Mutations in a minibinder against an Anthoathecata metalloendopeptidase

Target metalloendopeptidase sequence: MRKFVLVCMCIVFQTSKALPAKKMVVEGDILVTKNVAEFMVGSGRKRKAMKGDIMQWEGGIIPYSISSDIEPQVRQIIDNSFKVYELKTCLKFVPAKTTDSDYIHFIKDKGCYSAIGRQGGEQVISIGDGCQTQMHVLHELMHGIGFFHEQSRFDRELYVNILWWNIADDAFKNFASYDHGKLDTLGAPYDKHSILHYNNKAFSKYGDNTIESIDNPEEELGGESLSDIDIQQINKLYNCNL

Starting 69-residue binder sequence: MTIEEVKEVLEALMRRRGMEIDPDTSVEFDPEEGEFIITIDGKEYLIPSTEPDAVYANLDLILDFAENF

Folding the sequences together gives this model.
Amino acid sequence: MRKFVLVCMCIVFQTSKALPAKKMVVEGDILVTKNVAEFMVGSGRKRKAMKGDIMQWEGGIIPYSISSDIEPQVRQIIDNSFKVYELKTCLKFVPAKTTDSDYIHFIKDKGCYSAIGRQGGEQVISIGDGCQTQMHVLHELMHGIGFFHEQSRFDRELYVNILWWNIADDAFKNFASYDHGKLDTLGAPYDKHSILHYNNKAFSKYGDNTIESIDNPEEELGGESLSDIDIQQINKLYNCNL
Amino acid sequence: MTIEEVKEVLEALMRRRGMEIDPDTSVEFDPEEGEFIITIDGKEYLIPSTEPDAVYANLDLILDFAENF
Repeated sequence: MRKFVLVCMCIVFQTSKALPAKKMVVEGDILVTKNVAEFMVGSGRKRKAMKGDIMQWEGGIIPYSISSDIEPQVRQIIDNSFKVYELKTCLKFVPAKTTDSDYIHFIKDKGCYSAIGRQGGEQVISIGDGCQTQMHVLHELMHGIGFFHEQSRFDRELYVNILWWNIADDAFKNFASYDHGKLDTLGAPYDKHSILHYNNKAFSKYGDNTIESIDNPEEELGGESLSDIDIQQINKLYNCNL
Repeated sequence: MTIEEVKEVLEALMRRRGMEIDPDTSVEFDPEEGEFIITIDGKEYLIPSTEPDAVYANLDLILDFAENF
């Protein structure tokens, strides 16, 4: 029985099989590292000194490598996504050299995830089964560049309603809000159509909406490509002259 | 929510998770920033909302981080 085997495997995994260090993923696709965790939940009264502690890629140049497990079709999607960023922003994606200590390594793991901004050393972006589209790659790259989900902005309550009663029991925390630090000083308006905005049914218990536009509850939230505001934010953060 | 209500929810969530509640566990409110300041094991965490469901969501996130980091 699959459930019986799962229970036994959980016990065996805890006692007889060395597991790799646990990955913590929040909001569905944000890989939490120690630096990102301290930023997301605050560091008490150090907050003023810690603004802008999400690291940017130096000069807007992002070294990368791609695991051999990534299939050729997905490699092409990744390459096309780089071109979107390079056309619309001053960012450049370059194959990592042995002298590059900090770079993104694309892997095929379960689902899609990314850390927030430059972490130092190798950092992964997973493009796994079920999320191997250009929309997903653009989304994860925007995390890797240094951006959080739009609806976690502390001013989100001026623009969207969270329908808490429709959220799955273990997913309430995925609707936390927090200070985005330096990003809040960019002055961008709230973008209901950001590629980093949840859709209306994110983490839904039974398929009902969990988040809706205040002005127009029927409005479709989120985006399938970089919005004009997404592009403006990237260009402001990286001081692009475009 | 009040400071005491936030502390009651915090402690209830900690008990449900099987976490030890240190006597230094505290909740403060910063009216200038409009945020709660949560102290657990000498570490401070921030909640930038006073809406009850949002406070609950943020407390749940904070406790995940406190347990794993």

The target site includes a hydrophobic patch (Met24, Val26, Val32, Ala37, Met40, Val41) and the aromatic pair Trp164 and Phe172, with Glu157, Lys173, Ala176 and Ser177 nearby. The binder meets it mainly through its second helix, third strand and adjoining loops. All structures and outcomes are computed, and none has experimental confirmation. Each round mutates the baseline, the best binder so far, and its mutations are dropped unless stated otherwise.

Round 1. For Ile37→Phe, Leu61→Phe and Phe65→Glu, the prediction flags a large affinity loss. In the baseline, strand residue Ile37 only grazes target Arg45, while Leu61 and Phe65 on the second helix cover the hydrophobic patch. The variant has no reliable pose. Placing a charge against that patch is a plausible cause, but the mutations are not separated.

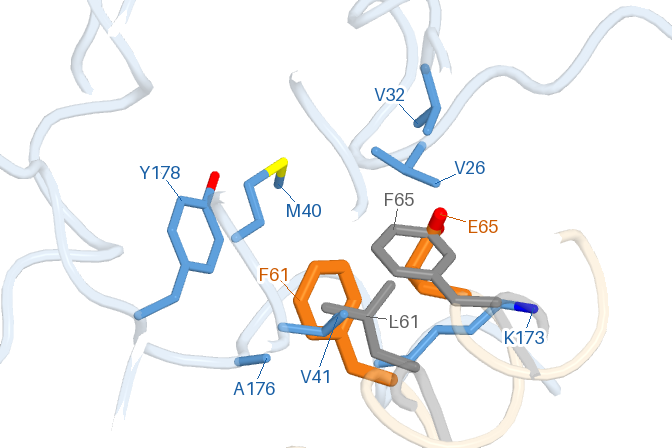
Phe65→Glu and Leu61→Phe near target Val26, Val32, Met40 and Val41, with old side chains gray, new ones orange and target residues blue. Here and below, any dashes link polar atoms that lie close in one sampled model; the text goes by what most predictions agree on, which may be fewer bonds.

Round 2. If the binder is given Ala57→Arg, it is expected to bind much more weakly. Ala57, on the second helix, rests against target Trp164 and Phe172. With arginine the complex cannot be placed confidently, suggesting that a long, charged side chain does not fit there.

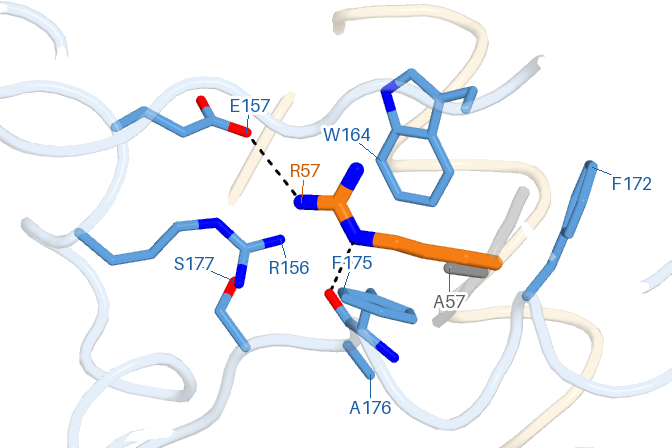
Ala57→Arg with target Trp164, Phe172 and Ala176.

Round 3. Asn68→Trp is best regarded as neutral for predicted binding. At the end of the second helix, Asn68 touches target Met24, and tryptophan also reaches Val32, Thr33 and Lys34. Binder Phe69 loses target Val32, however, so the new ring may partly duplicate its neighbor's work.

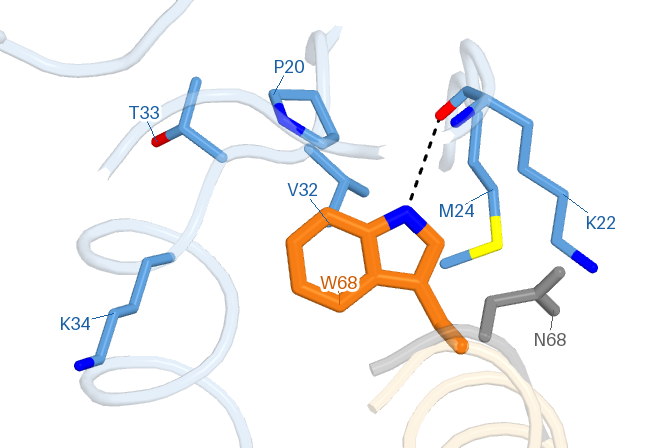
Asn68→Trp with target Met24, Val32, Thr33 and Lys34, the old binder laid onto the new pose.

Round 4. Pro48→Ala, compared with the baseline, produces roughly equivalent predicted binding. This loop residue exchanges contact with target Ser177 for contact with Phe154, so the proline ring appears dispensable.

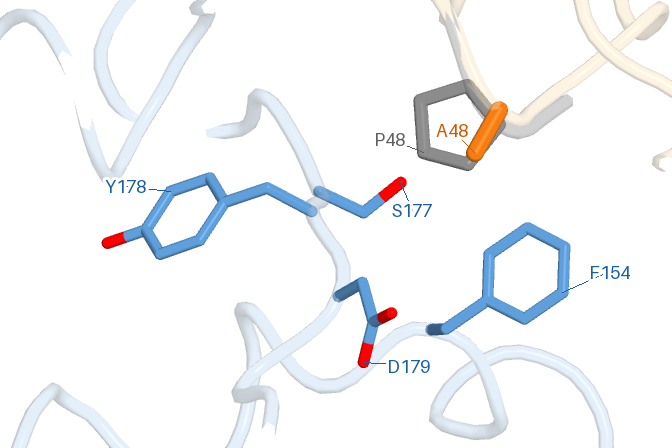
Pro48→Ala with target Phe154, Ser177 and Tyr178.

Round 5. Against the baseline, the variant with Ser49→Tyr, Glu51→Met and Phe69→Gln loses on predicted affinity. Among these loop residues, Tyr49 finds no stable partner and Met51 gains contact with target Glu157. Gln69 gives up the phenylalanine's packing on target Met24, Val32, Thr33, Lys34 and Ala37. That lost cover is the likeliest cause, though it is not tested alone.

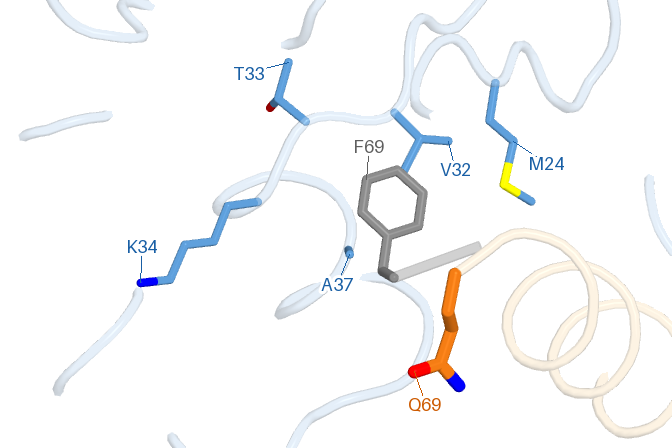
Phe69→Gln with target Met24, Val32, Lys34 and Ala37.

Round 6. Computationally, the binder carrying Asp53→Leu binds comparably to the baseline. On the second helix, leucine keeps the aspartate's contact with target Trp164 and adds Phe172. The backbone hydrogen bond between binder Leu46 and target Val41 disappears, perhaps offsetting the added packing.

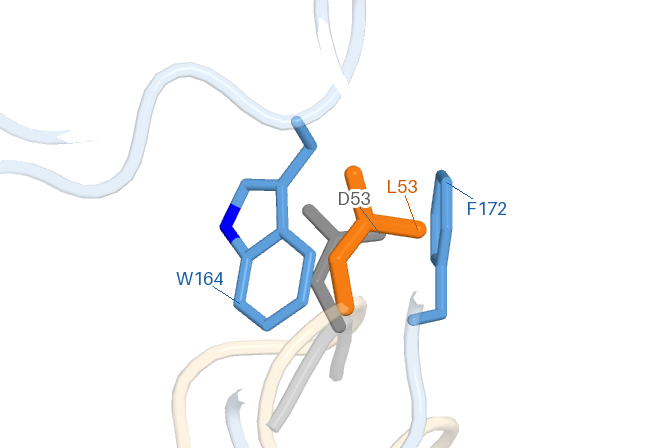
Asp53→Leu with target Trp164 and Phe172.

Round 7. For Ala57→Phe, the prediction flags a large affinity loss. An aromatic ring might seem suited to target Trp164 and Phe172, yet no dependable pose emerges. Together with round 2, this points to limited space where the alanine sits.

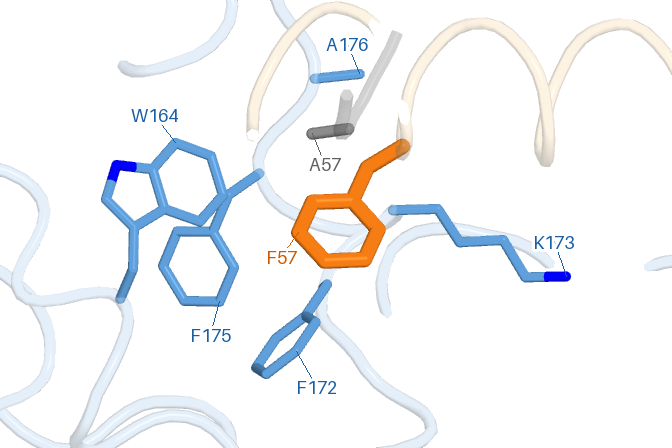
Ala57→Phe with target Trp164, Phe172 and Phe175.

Round 8. Given Ala57→Gln, Leu61→Gln and Phe65→Tyr, the binder is predicted to bind far less well. All three put polar groups on the helix face that meets target Trp164, Val26 and Val41, and the pose becomes uncertain. Crowding at position 57 and the cost of burying polar atoms could both contribute.

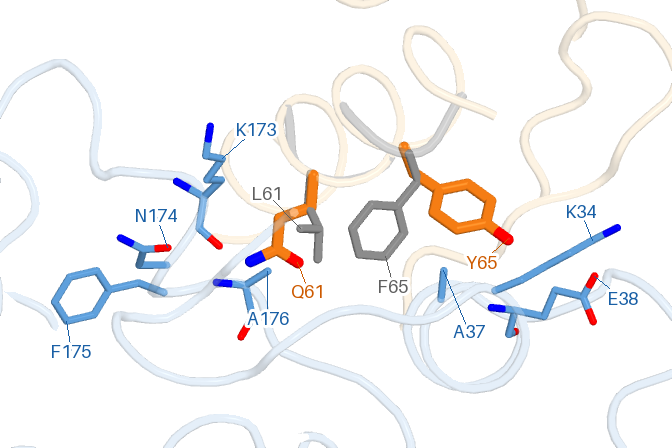
Phe65→Tyr and Leu61→Gln with target Ala37, Lys173 and Ala176, the variant laid onto the earlier design's pose.

Round 9. Pro48→Ala, Ala57→Leu and Ile62→Val together amount to a major downgrade in predicted binding. The complex again has no trustworthy pose. Pro48→Ala is neutral alone, so suspicion falls on the bulkier Leu57, although shortening helix residue Ile62, which touches target Val41, may also matter.

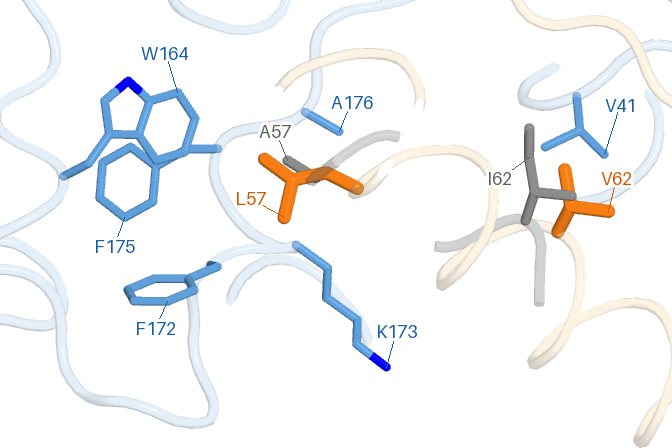
Ala57→Leu and Ile62→Val with target Val41, Trp164 and Phe172.

Round 10. Leu46→Asp, Ala57→Val and Phe65→Leu produce predicted binding about equal to the baseline's. On the third strand, Asp46 loses the leucine's packing and backbone hydrogen bond to target Val41, and approaches the like-charged target Asp179. Val57 retains target Trp164 and Phe172 and adds Ala176, while Leu65 keeps Met24, Ala37 and Val41. Position 57 thus appears to admit a compact branched residue, although gains and losses may cancel here.

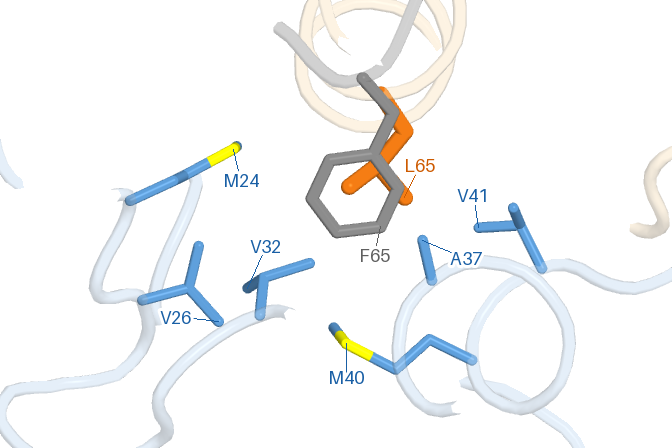
Phe65→Leu with target Met24, Ala37 and Val41.

Round 11. Against the baseline, the Ala54→Gly variant loses heavily on predicted affinity. Ala54 sets its methyl group against target Trp164, and without it no clear pose is found. Glycine may both leave a gap and destabilize the second helix.

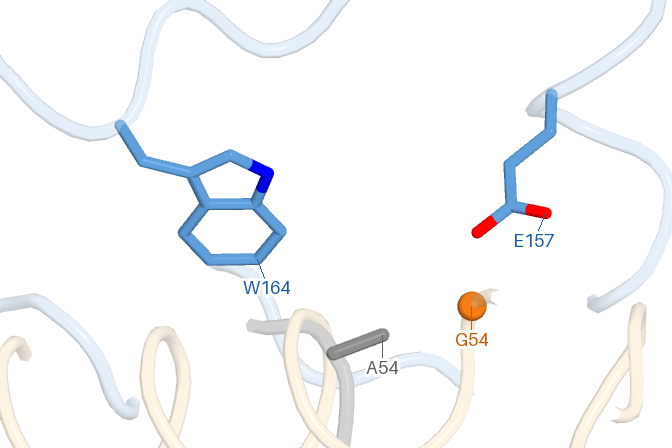
Ala54→Gly with target Glu157 and Trp164, the variant laid onto the earlier design's pose.

Round 12. Computationally, the binder carrying Glu35→Gln, Asn58→Leu and Asp60→Met binds far less favorably than the baseline. Gln35, on the second strand, loses a salt bridge to target Arg47. On the helix, Leu58 forfeits contact with target Ala176 and a hydrogen bond to the Ser177 backbone, while Met60 only brushes Lys173. The pose shifts, possibly because these polar links help to position the binder.

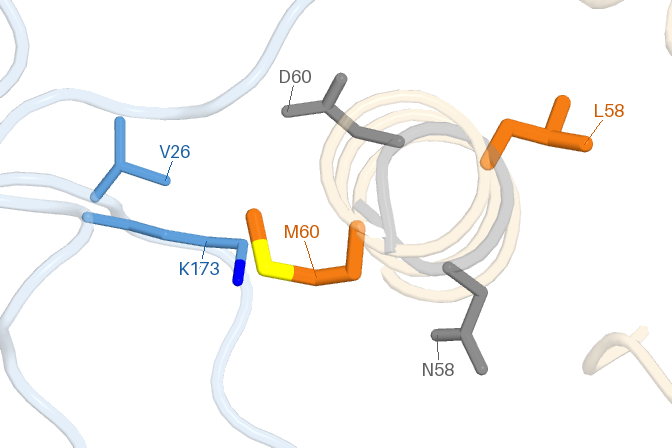
Asn58→Leu and Asp60→Met with target Val26 and Lys173, the old binder laid onto the new pose.

Round 13. For Glu28→Gln, Ala54→Tyr and Tyr56→Leu, the prediction flags a large affinity loss. Gln28, on the first strand, drops a salt bridge to target Arg45, and helix residue Leu56 leaves target Phe172. Tyr54 adds packing on target Arg156 and Glu157 and a hydrogen bond to the latter. Binder Ala57 and Leu61 also lose contacts, so the larger ring may displace the helix.

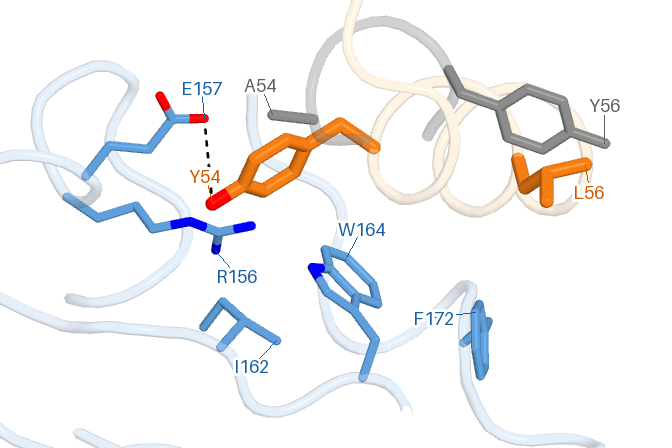
Ala54→Tyr and Tyr56→Leu with target Arg156, Glu157, Trp164 and Phe172.

Round 14. With Tyr45→Phe, Leu61→Gln and Phe69→Glu, the binder is predicted to bind more weakly. Strand residue Phe45 still touches target Val41, but Gln61 leaves Val26 and Val41, keeping Ala176 and reaching Tyr178. Glu69 makes no lasting contact, and the pose moves. Polar residues at 61 and 69 seem ill suited to the hydrophobic patch.

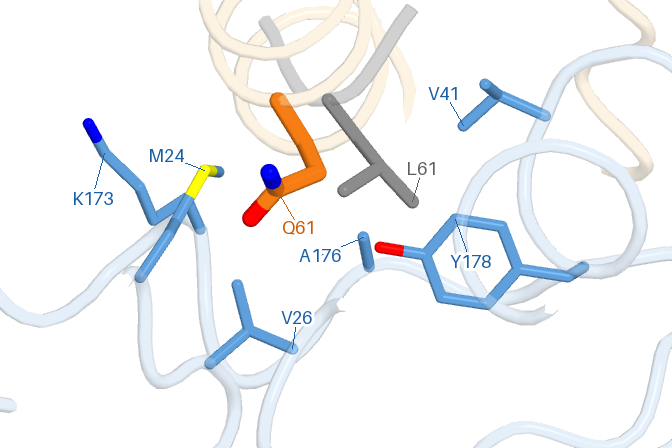
Leu61→Gln with target Val26, Val41, Ala176 and Tyr178.

Round 15. Glu51→Asn can be regarded as an upgrade to predicted binding. The loop glutamate scarcely reaches target Trp164, whereas asparagine lies against target Glu157. Removing a negative charge near that acidic residue may explain the gain, which comes despite binder Leu46 and Ala57 losing some packing. This variant becomes the baseline.

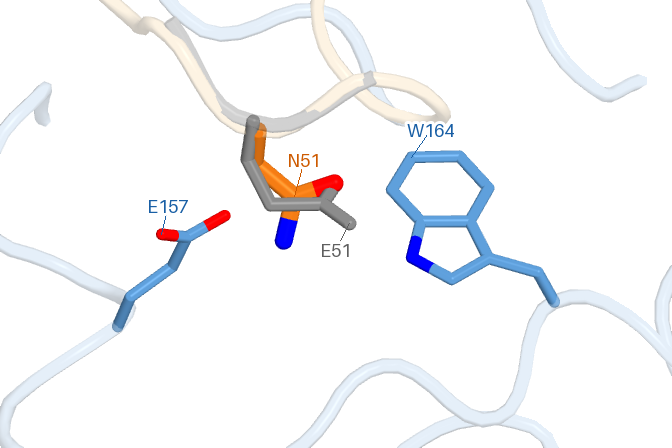
Glu51→Asn with target Glu157 and Trp164.

Round 16. Ala54→Met, compared with the new baseline, produces much looser predicted binding. Methionine keeps target Trp164 and reaches Glu157, but binder Asn51 loses Glu157 and Pro48 loses target Tyr178. Considering glycine and tyrosine as well, this position seems closely fitted to a methyl group.

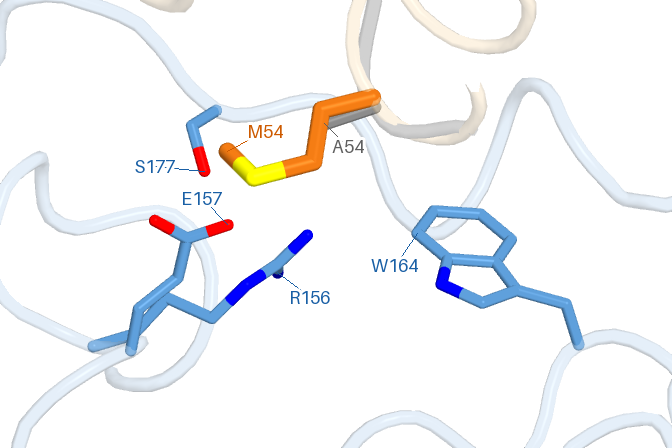
Ala54→Met with target Arg156, Glu157 and Trp164.

Round 17. Against the baseline, the variant with Asp53→Asn, Asp60→Leu and Phe65→Ile wins on predicted affinity. Asn53 stays on target Trp164, Leu60 has only slight contact with Phe172 and Lys173 where aspartate lay against Lys173, and Ile65 covers a smaller area, at Ala37 and Val41. The contacts do not explain the gain, and no single mutation can be credited. All three are retained.

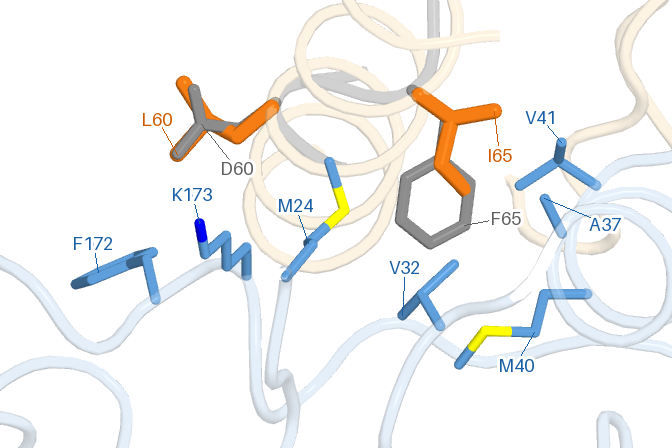
Phe65→Ile and Asp60→Leu with target Ala37, Val41, Phe172 and Lys173.

The best design carries Glu51→Asn, Asp53→Asn, Asp60→Leu and Phe65→Ile. It has a confidently modelled interface and is predicted to bind far better than the starting binder.

Final binder sequence: MTIEEVKEVLEALMRRRGMEIDPDTSVEFDPEEGEFIITIDGKEYLIPSTNPNAVYANLLLILDIAENF

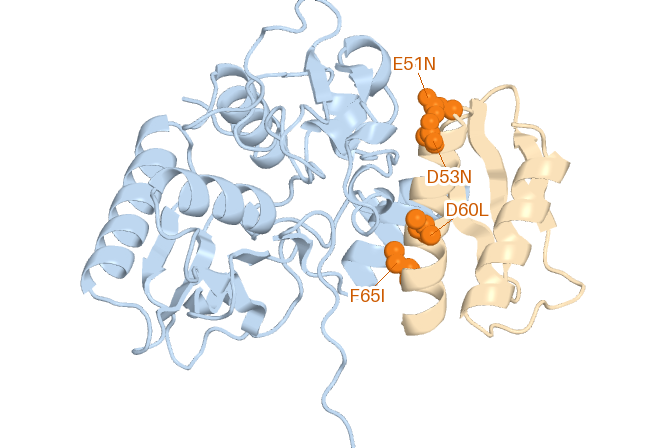
The final complex, with the target pale blue, the binder pale orange and side chains that differ from the start as orange spheres.

For this target, the predictions favor small side chains against its Trp164 and Phe172: alanine at binder position 54, and alanine or possibly valine at 57. Its hydrophobic patch appears to prefer nonpolar residues at binder positions 61, 62, 65 and 69, although 65 need not be aromatic. Uncharged asparagine at 51 is favored beside target Glu157. The final model also keeps binder Tyr56 on target Phe172, hydrogen bonds from binder Leu46 and Asn58 to the target backbone, and a salt bridge from binder Asp64 to target Lys173. The predictions argue against glycine at 54, bulky residues at 54 or 57 and, on evidence from combined mutations only, polar or charged residues facing the hydrophobic patch.